# Reading a minibinder interface on endonuclease YncB

The target is endonuclease YncB, a thermonuclease-family protein from Rhizobacter sp. OV335: MMLRMRWRAGVWLAALLAAGSVQAASGVVTYVTDGDTLWVRVDGASPRAKPKKLRLRGIDAPEHCQAWGPQASEALARRVLHRRVQFETVAQDSYHRSVARVAIDGDDVAAWMVAQGHAWSDHYKRRDGGAYGALETQAKAARRGLFAQPGAIEPRVFRRMHGRCEVIAH

The starting design is a 67-residue minibinder: MSDKEYEERVDKILKEGHEFLKKNHGNYKDYFKFQKEVRKLMDFSEESLKKMEEALEKFKKKVEEEK

Predicted complex (target, then binder):
């Protein structure tokens, strides 16, 4: 009865299948809305199908009308636009957007955005600084991107003070 | 031509424009206007691809003029 030893390897296969689930969901980035939101044409979807909107899990980028907002969106576009990414949808937010982990060439895109000073680690209702808290601390110490700007504030605080950005084009 | 082949040719046009923008330190506002024009031209015809290539050349010229 040695088949049970192979089922402990099945626990490791489950972890590999989770990674395989990320590879099974892949596509080409067709548009970047802002520093934490992008659109993907999913591999295997009809060429006429609408791209899937993804929000990067665990980060909060400046609003497009907020200081560093255009720079954050350009940084994301420069890294991923028209390139193939792997992604795993992990939740839906209160606006029914797909919240996803996104990787390019095995590199976590959200982690890169925080490390380069283009986004905050999302720590709302958390005491541990969020998933990318250590990278945020390092980016602050190195005065990268938005963290070199005087008076930088989190997008959640910005929205409370100023409301949401108005879209001029109707 | 197939829908898949058409989409690949559109992607090549958009990618060429993006690489040109990066090499020439262009303004992403201009690139997104170009991309929007390309999307409006999509009708899965060879004629639309020709118009998209014309839009690409116009975009490249604008990027160079802004240097």
């Amino acid at each position: 009865m040695m088949l049970r030893m192979r089922w402990r390897a099945g626990v490791w296969l489950a972890a590999l299948l989770a990674a395989g689930s990320v590879q099974a969901a892949s596509g080409v980035v067709t548009y970047v809305t802002d520093g934490d939101t992008l659109w993907v044409r999913v591999d295997g979807a009809s060429p006429r199908a609408k791209p899937k909107k993804l929000r990067l899990r665990g980060i909060d980028a400046p609003e497009h009308c907020q200081a560093w907002g255009p720079q954050a969106s350009e940084a994301l576009a420069r890294r991923v636009l028209h390139r193939r990414v792997q992604f795993e949808t992990v939740a839906q937010d209160s606006y029914h957007r797909s919240v996803a982990r996104v990787a390019i060439d095995g590199d976590d895109v959200a982690a890169w955005m925080v490390a380069q000073g283009h986004a905050w680690s999302d720590h709302y209702k958390r005491r541990d600084g969020g998933a990318y808290g250590a990278l945020e601390t390092q980016a602050k110490a190195a005065r990268r991107g938005l963290f070199a700007q005087p008076g930088a504030i989190e997008p959640r605080v910005f929205r409370r003070m100023h409301g949401r950005c108005e879209v001029i084009a109707h | 031509m197939s829908d898949k082949e058409y989409e690949e040719r559109v992607d090549k046009i958009l990618k060429e424009g993006h690489e040109f923008l990066k090499k020439n330190h262009g303004n992403y506002k201009d690139y997104f206007k170009f991309q929007k024009e390309v999307r409006k031209l999509m009708d899965f015809s060879e004629e639309s691809l020709k118009k998209m290539e014309e839009a690409l050349e116009k975009f490249k010229k604008k990027v160079e003029e802004e240097k």

The target's site spans helical residues (Ser73, Glu74, Ala77, Arg78), strand residues (Thr30, Tyr31, Val32, Trp39, Arg41, His82) and loop residues (Pro47 to Pro51, Leu81). The binder meets it with two helices and a loop.

Every structure and outcome here is a prediction, untested by experiment. Each candidate is made from, and compared with, the best design so far, called the template.

## 1. What does D3L+F44L do?

The candidate is predicted to bind far more weakly and has no reliable pose. In the template, binder Asp3 (helix 1) touches target Pro47 and forms a salt bridge with Arg48, against which the binder's loop residue Phe44 also rests. Leucines supply neither the charge nor the ring, so either loss could matter.

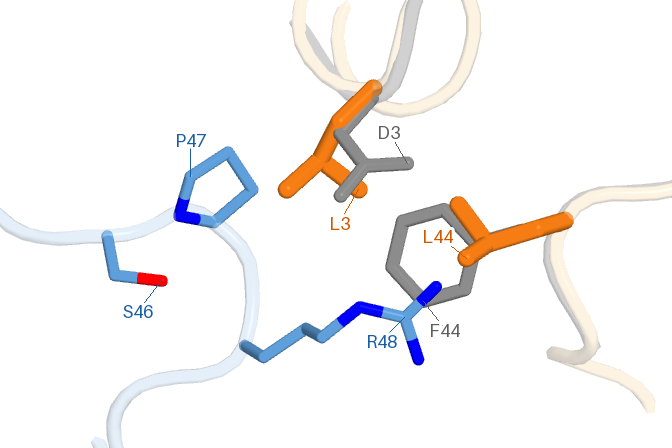
D3L+F44L is overlaid on the template's pose near target Pro47 and Arg48, with old side chains gray, new ones orange and target residues blue. In every panel, a dashed line is a polar contact in that particular model; a bond that most other predictions lack is treated as absent in the text.

## 2. How does K22F+F32P fare?

The calculation strongly disfavors it, and no dependable pose emerges. Binder Lys22 only grazes target Arg78, while binder Phe32 lies against target Ala77. Proline removes that ring and may disrupt helix 2, making it the likelier cause.

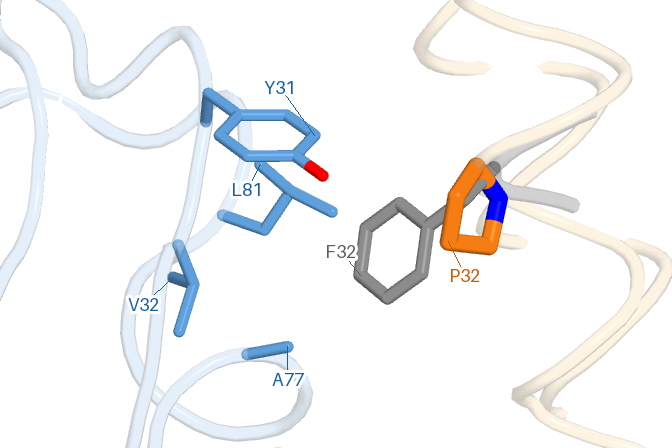
F32P is overlaid on the template's pose beside target Tyr31, Val32, Ala77 and Leu81.

## 3. What follows from Y28F+R39S?

Predicted binding is much worse, and the binder's placement becomes uncertain. In helix 2, binder Tyr28 covers target Glu74, Ala77 and Arg78, and binder Arg39 brushes target Tyr31. The lost hydroxyl or the shortened side chain at 39 could be responsible, but the contacts do not explain so large a drop.

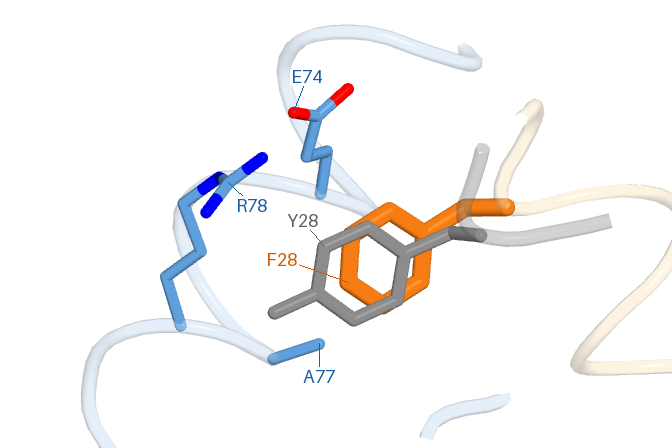
Y28F is shown with target Glu74, Ala77 and Arg78.

## 4. What happens with E7M+D11N+K22E?

This candidate is predicted to bind more tightly and becomes the template. All three edits lie in helix 1. Binder Met7 touches target Pro47 as glutamate did, while binder Asn11 gives up aspartate's salt bridge to target Arg41. Binder Glu22 forms a salt bridge with target Arg78, which lysine only grazed. Replacing like charges with opposite ones plausibly helps, though no edit is tested alone.

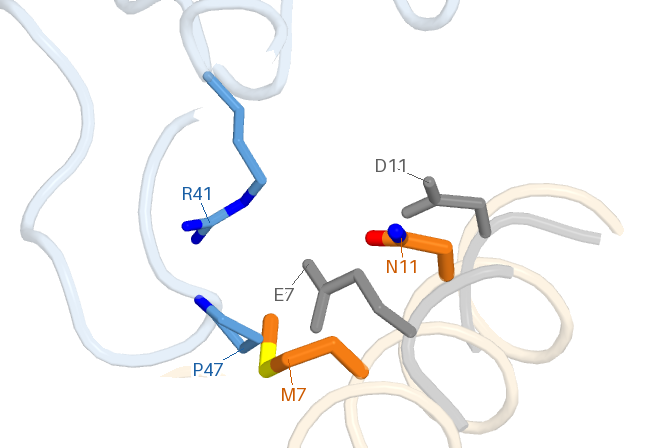
E7M and D11N are shown with target Arg41 and Pro47.

## 5. What is the effect of E22K+Y28L?

It is far inferior by the score, with no trustworthy pose. Binder Lys22 cannot pair with target Arg78 as glutamate does, and binder Leu28 offers target Glu74, Ala77 and Arg78 no flat ring. The starting design holds a pose with Lys22, which casts more suspicion on the leucine.

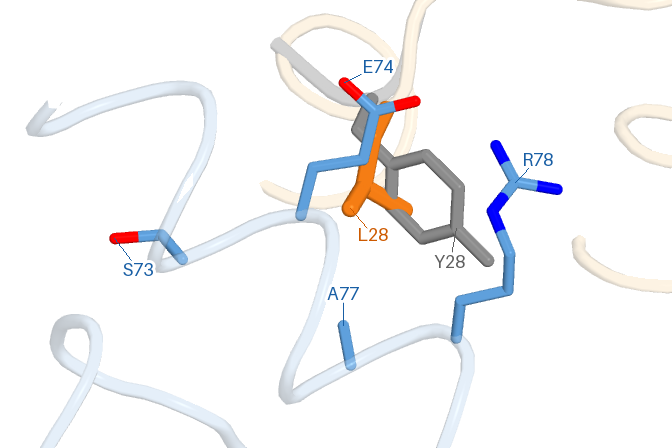
Y28L is overlaid on the template's pose near target Ser73, Glu74, Ala77 and Arg78.

## 6. Where does Y28W+M42E lead?

The candidate is predicted to bind far better and takes over as the template. Binder Trp28 keeps tyrosine's contacts with target Glu74, Ala77 and Arg78, and its larger ring also reaches Leu81. In the binder's loop, Met42 has no lasting contact, whereas Glu42 hydrogen-bonds to target Tyr31 and forms a salt bridge with Arg41. Both edits may contribute.

Elsewhere, binder Met7 gains contact with target Arg41, and binder Leu14 with target Tyr31. Binder His18 replaces binder Tyr31 as hydrogen-bond partner to target His82, and binder Gln35 loses its bond to target Thr30's backbone.

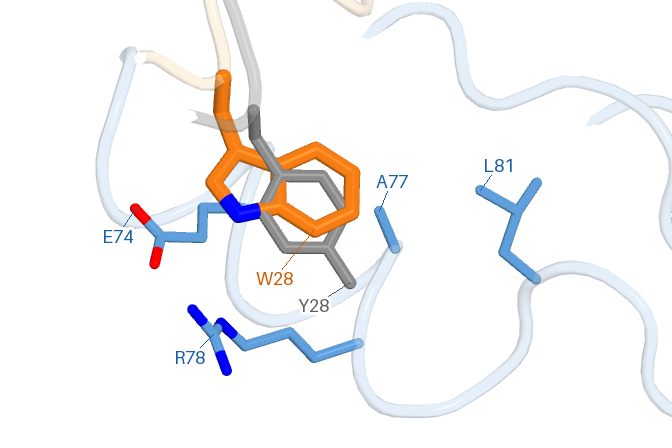
Y28W is shown with target Glu74, Ala77, Arg78 and Leu81.

## 7. How does D3L+W28F compare?

Binding is predicted to be much weaker, and no pose is convincing. Binder Leu3 cannot form aspartate's salt bridge with target Arg48, and binder Phe28 offers less surface than tryptophan to target Glu74, Ala77, Arg78 and Leu81. Each substitution appears in an earlier disfavored pair, so both are suspect and neither is isolated.

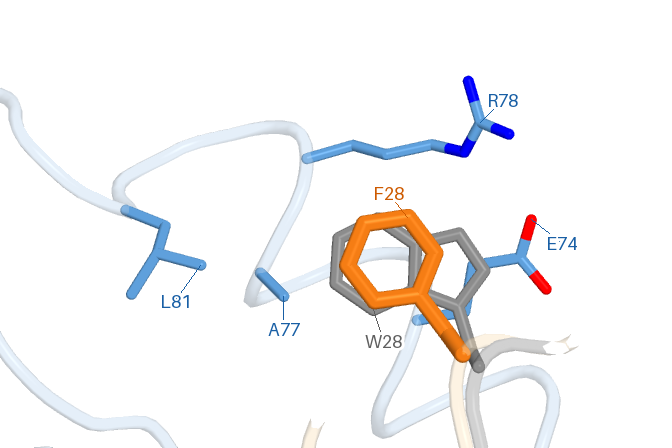
W28F is overlaid on the template's pose beside target Glu74, Ala77, Arg78 and Leu81.

## 8. What comes of K4H+W28K+Y31L?

The calculation disfavors it heavily, and the binder adopts a different pose. Binder Trp28 and Tyr31 both rest on target Leu81 in the template, but their replacements hold no lasting contact. Binder position 4 goes from grazing target Pro47 to grazing target Tyr31. Removing both rings probably unseats helix 2.

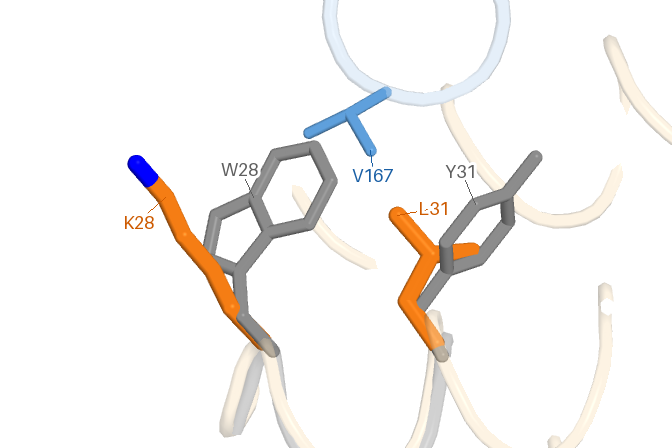
W28K and Y31L are shown near target Val167, with the template laid onto the new pose.

## 9. What does K15N+F32R change?

The candidate is predicted to bind far worse and lacks a reliable pose. In the template, binder Lys15 leans on target His82, and binder Phe32 lies across target Val32, Ser73, Glu74 and Ala77. Arginine's charge may suit this partly nonpolar patch poorly despite the nearby glutamate, and the shorter asparagine may miss His82.

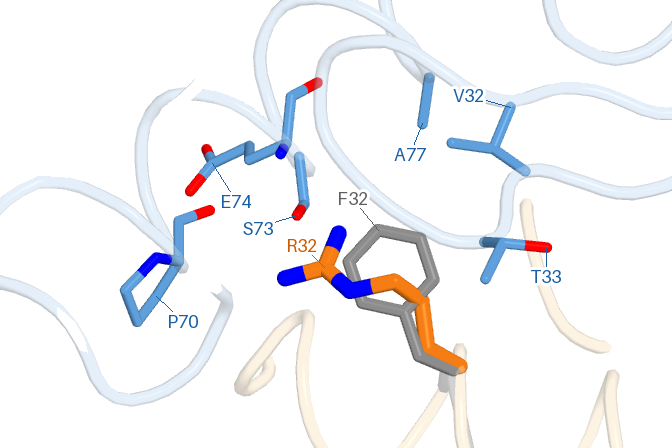
F32R is overlaid on the template's pose near target Val32, Ser73, Glu74 and Ala77.

## 10. How does M7Y+E42G turn out?

It is greatly inferior by the score. Binder Tyr7 keeps methionine's contact with target Pro47 but trades Arg41 for Arg48, and binder Phe44 loses touch with target Pro47. Binder Gly42 forfeits both the hydrogen bond to target Tyr31 and the salt bridge to Arg41. Losing these polar links is a plausible cause, though tyrosine's bulk may contribute.

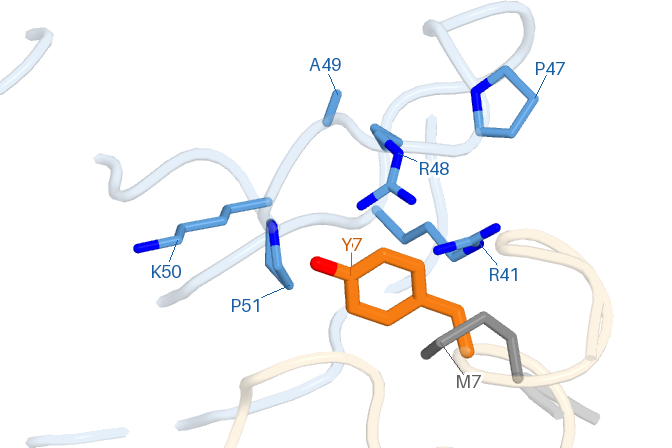
M7Y is shown with target Arg41 and the loop from Pro47 to Pro51.

## 11. What results from M7A+N11D?

The calculation favors this candidate, which becomes the template. Binder Ala7 still touches target Arg41 but, like binder Phe44, lets go of Pro47. Where binder Asn11 only skims target Thr30, Asp11 lies against Arg41 and restores the original salt bridge. Binder Glu42 also gains a backbone hydrogen bond with target Lys50. The added acid beside Arg41 may explain the gain, perhaps helped by a smaller neighbor.

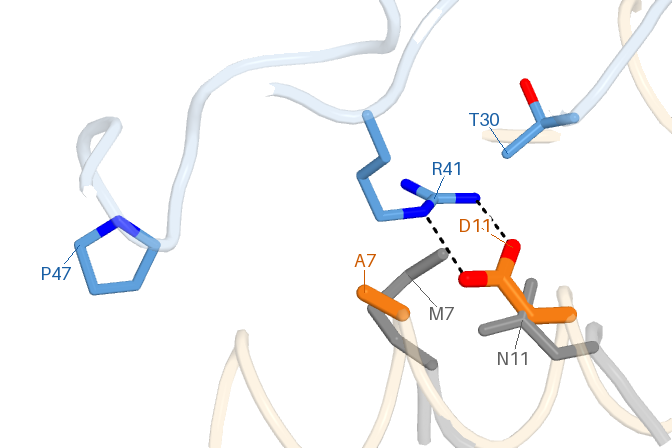
M7A and N11D are shown with target Thr30, Arg41 and Pro47.

## 12. How does K4S+L14K perform?

It is predicted to bind much more weakly. Binder position 4 grazes target Pro47 either way. Binder Leu14, in helix 1, sits against target Thr30 and Tyr31, whereas lysine only skims Thr30 and His82, suggesting that this spot prefers a nonpolar side chain.

Binder Tyr31, Gln35 and Phe44 recover earlier contacts. However, binder Ala7 leaves target Arg41, binder Phe32 leaves target Val32, and binder His18 loses its hydrogen bond to target His82.

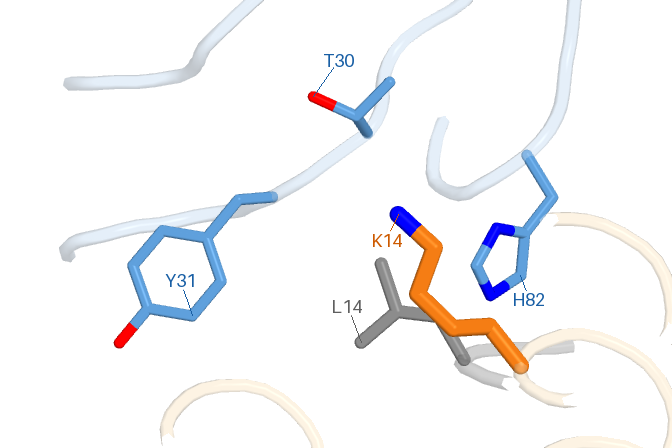
L14K is shown with target Thr30, Tyr31 and His82.

## 13. What happens with D11H+L14Y?

The candidate is predicted to bind far worse, in a different pose. Binder His11 loses the salt bridge to target Arg41 and merely brushes target Tyr31 and Val32. Binder Tyr14 leaves target Thr30, lies against target Tyr31, Leu81 and His82, and hydrogen-bonds to His82. These new contacts apparently cannot make up for the lost charge pair and the displacement.

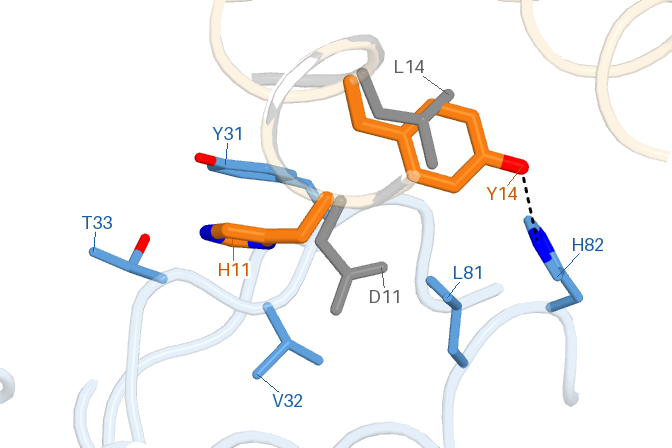
L14Y and D11H are shown near target Tyr31, Val32, Leu81 and His82, with the template laid onto the new pose.

## 14. What does A7L+R39P do?

It is strongly disfavored by the calculation, with no dependable pose. In the template, binder Ala7 touches target Arg41, and binder Arg39 lies along target Tyr31 and Trp39. Position 7 accommodates methionine in earlier templates, so leucine's size seems a weaker explanation than proline removing the long side chain and distorting helix 2.

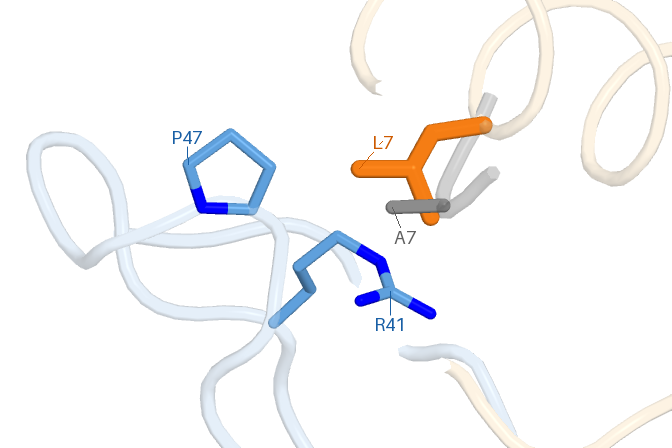
A7L is shown with target Arg41 and Pro47.

## 15. How does L14F+Q35K fare?

Predicted binding is far weaker, and the pose is unresolved. Phenylalanine may crowd the space binder Leu14 fills against target Thr30 and Tyr31. Binder Gln35 rests on target Tyr31 and hydrogen-bonds to target Val32's backbone, an arrangement that lysine may not reproduce without an amide.

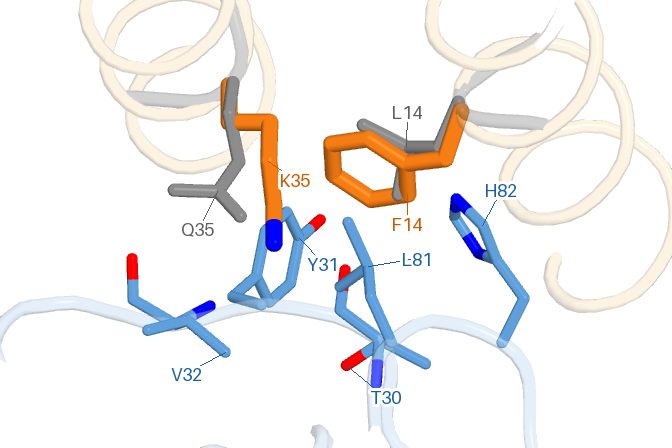
Q35K and L14F are overlaid on the template's pose near target Thr30, Tyr31, Val32 and His82.

## 16. What follows from A7V+V38Q+R39Q?

The candidate is about level by the score, so the template stays. Binder Val7 keeps target Arg41 and adds Pro47, while binder position 38 still only grazes target Tyr31. Binder Gln39 lies on target Tyr31 and Trp39 as arginine does, suggesting that charge is dispensable there. Binder Phe44 regains target Pro47, but binder Glu42 loses its backbone bond with target Lys50.

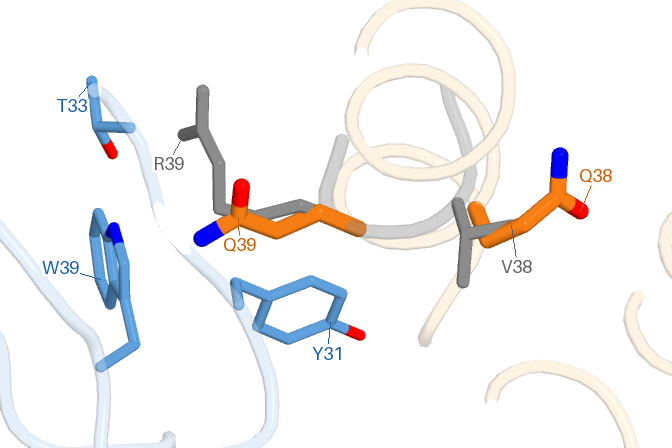
R39Q and V38Q are shown with target Tyr31, Thr33 and Trp39.

## The resulting design

Candidate 11 is the best overall. It carries E7A+K22E+Y28W+M42E relative to the start and is predicted to bind far better, with a confidently modelled interface.

Its sequence is: MSDKEYAERVDKILKEGHEFLEKNHGNWKDYFKFQKEVRKLEDFSEESLKKMEEALEKFKKKVEEEK

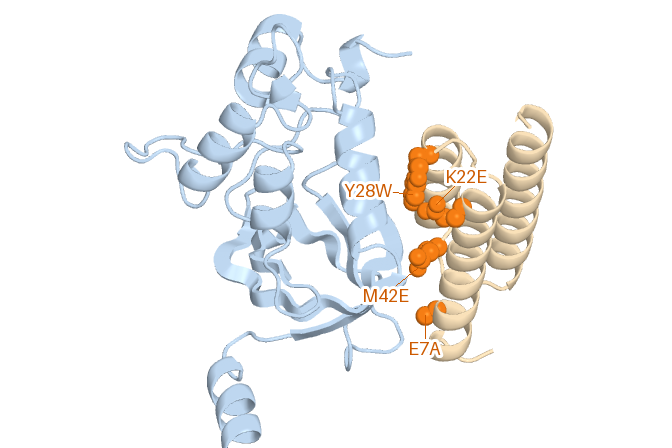
The whole final complex shows the target in pale blue and the binder in pale orange, with side chains that differ from the start as orange spheres.

## What this target wants from a binder

Because the edits come in groups, preferences at single positions remain inferences. Over the target's helix and Leu81, the predictions favor aromatic side chains: tryptophan at binder position 28, tyrosine at 31 and phenylalanine at 32.

They also favor acids facing the target's arginines, with binder Asp3 at Arg48 and binder Asp11 and Glu42 at Arg41. Binder Glu22 is carried forward too, although its salt bridge to target Arg78 is not among the final design's main contacts.

Along the target's strands, the favored design places Leu14 against target Thr30 and Tyr31, Lys15 and His18 against target His82, and Gln35 at target Val32's backbone. Its Phe44 rests on target Arg48 and Lys50. There is some latitude at binder position 7, where alanine or valine serves, and at 39, where arginine or glutamine does.

The predictions argue against proline in helix 2, smaller or charged replacements for the aromatic anchors, lysine or a ring at binder position 14, and stripping the acid from binder position 3 or 42.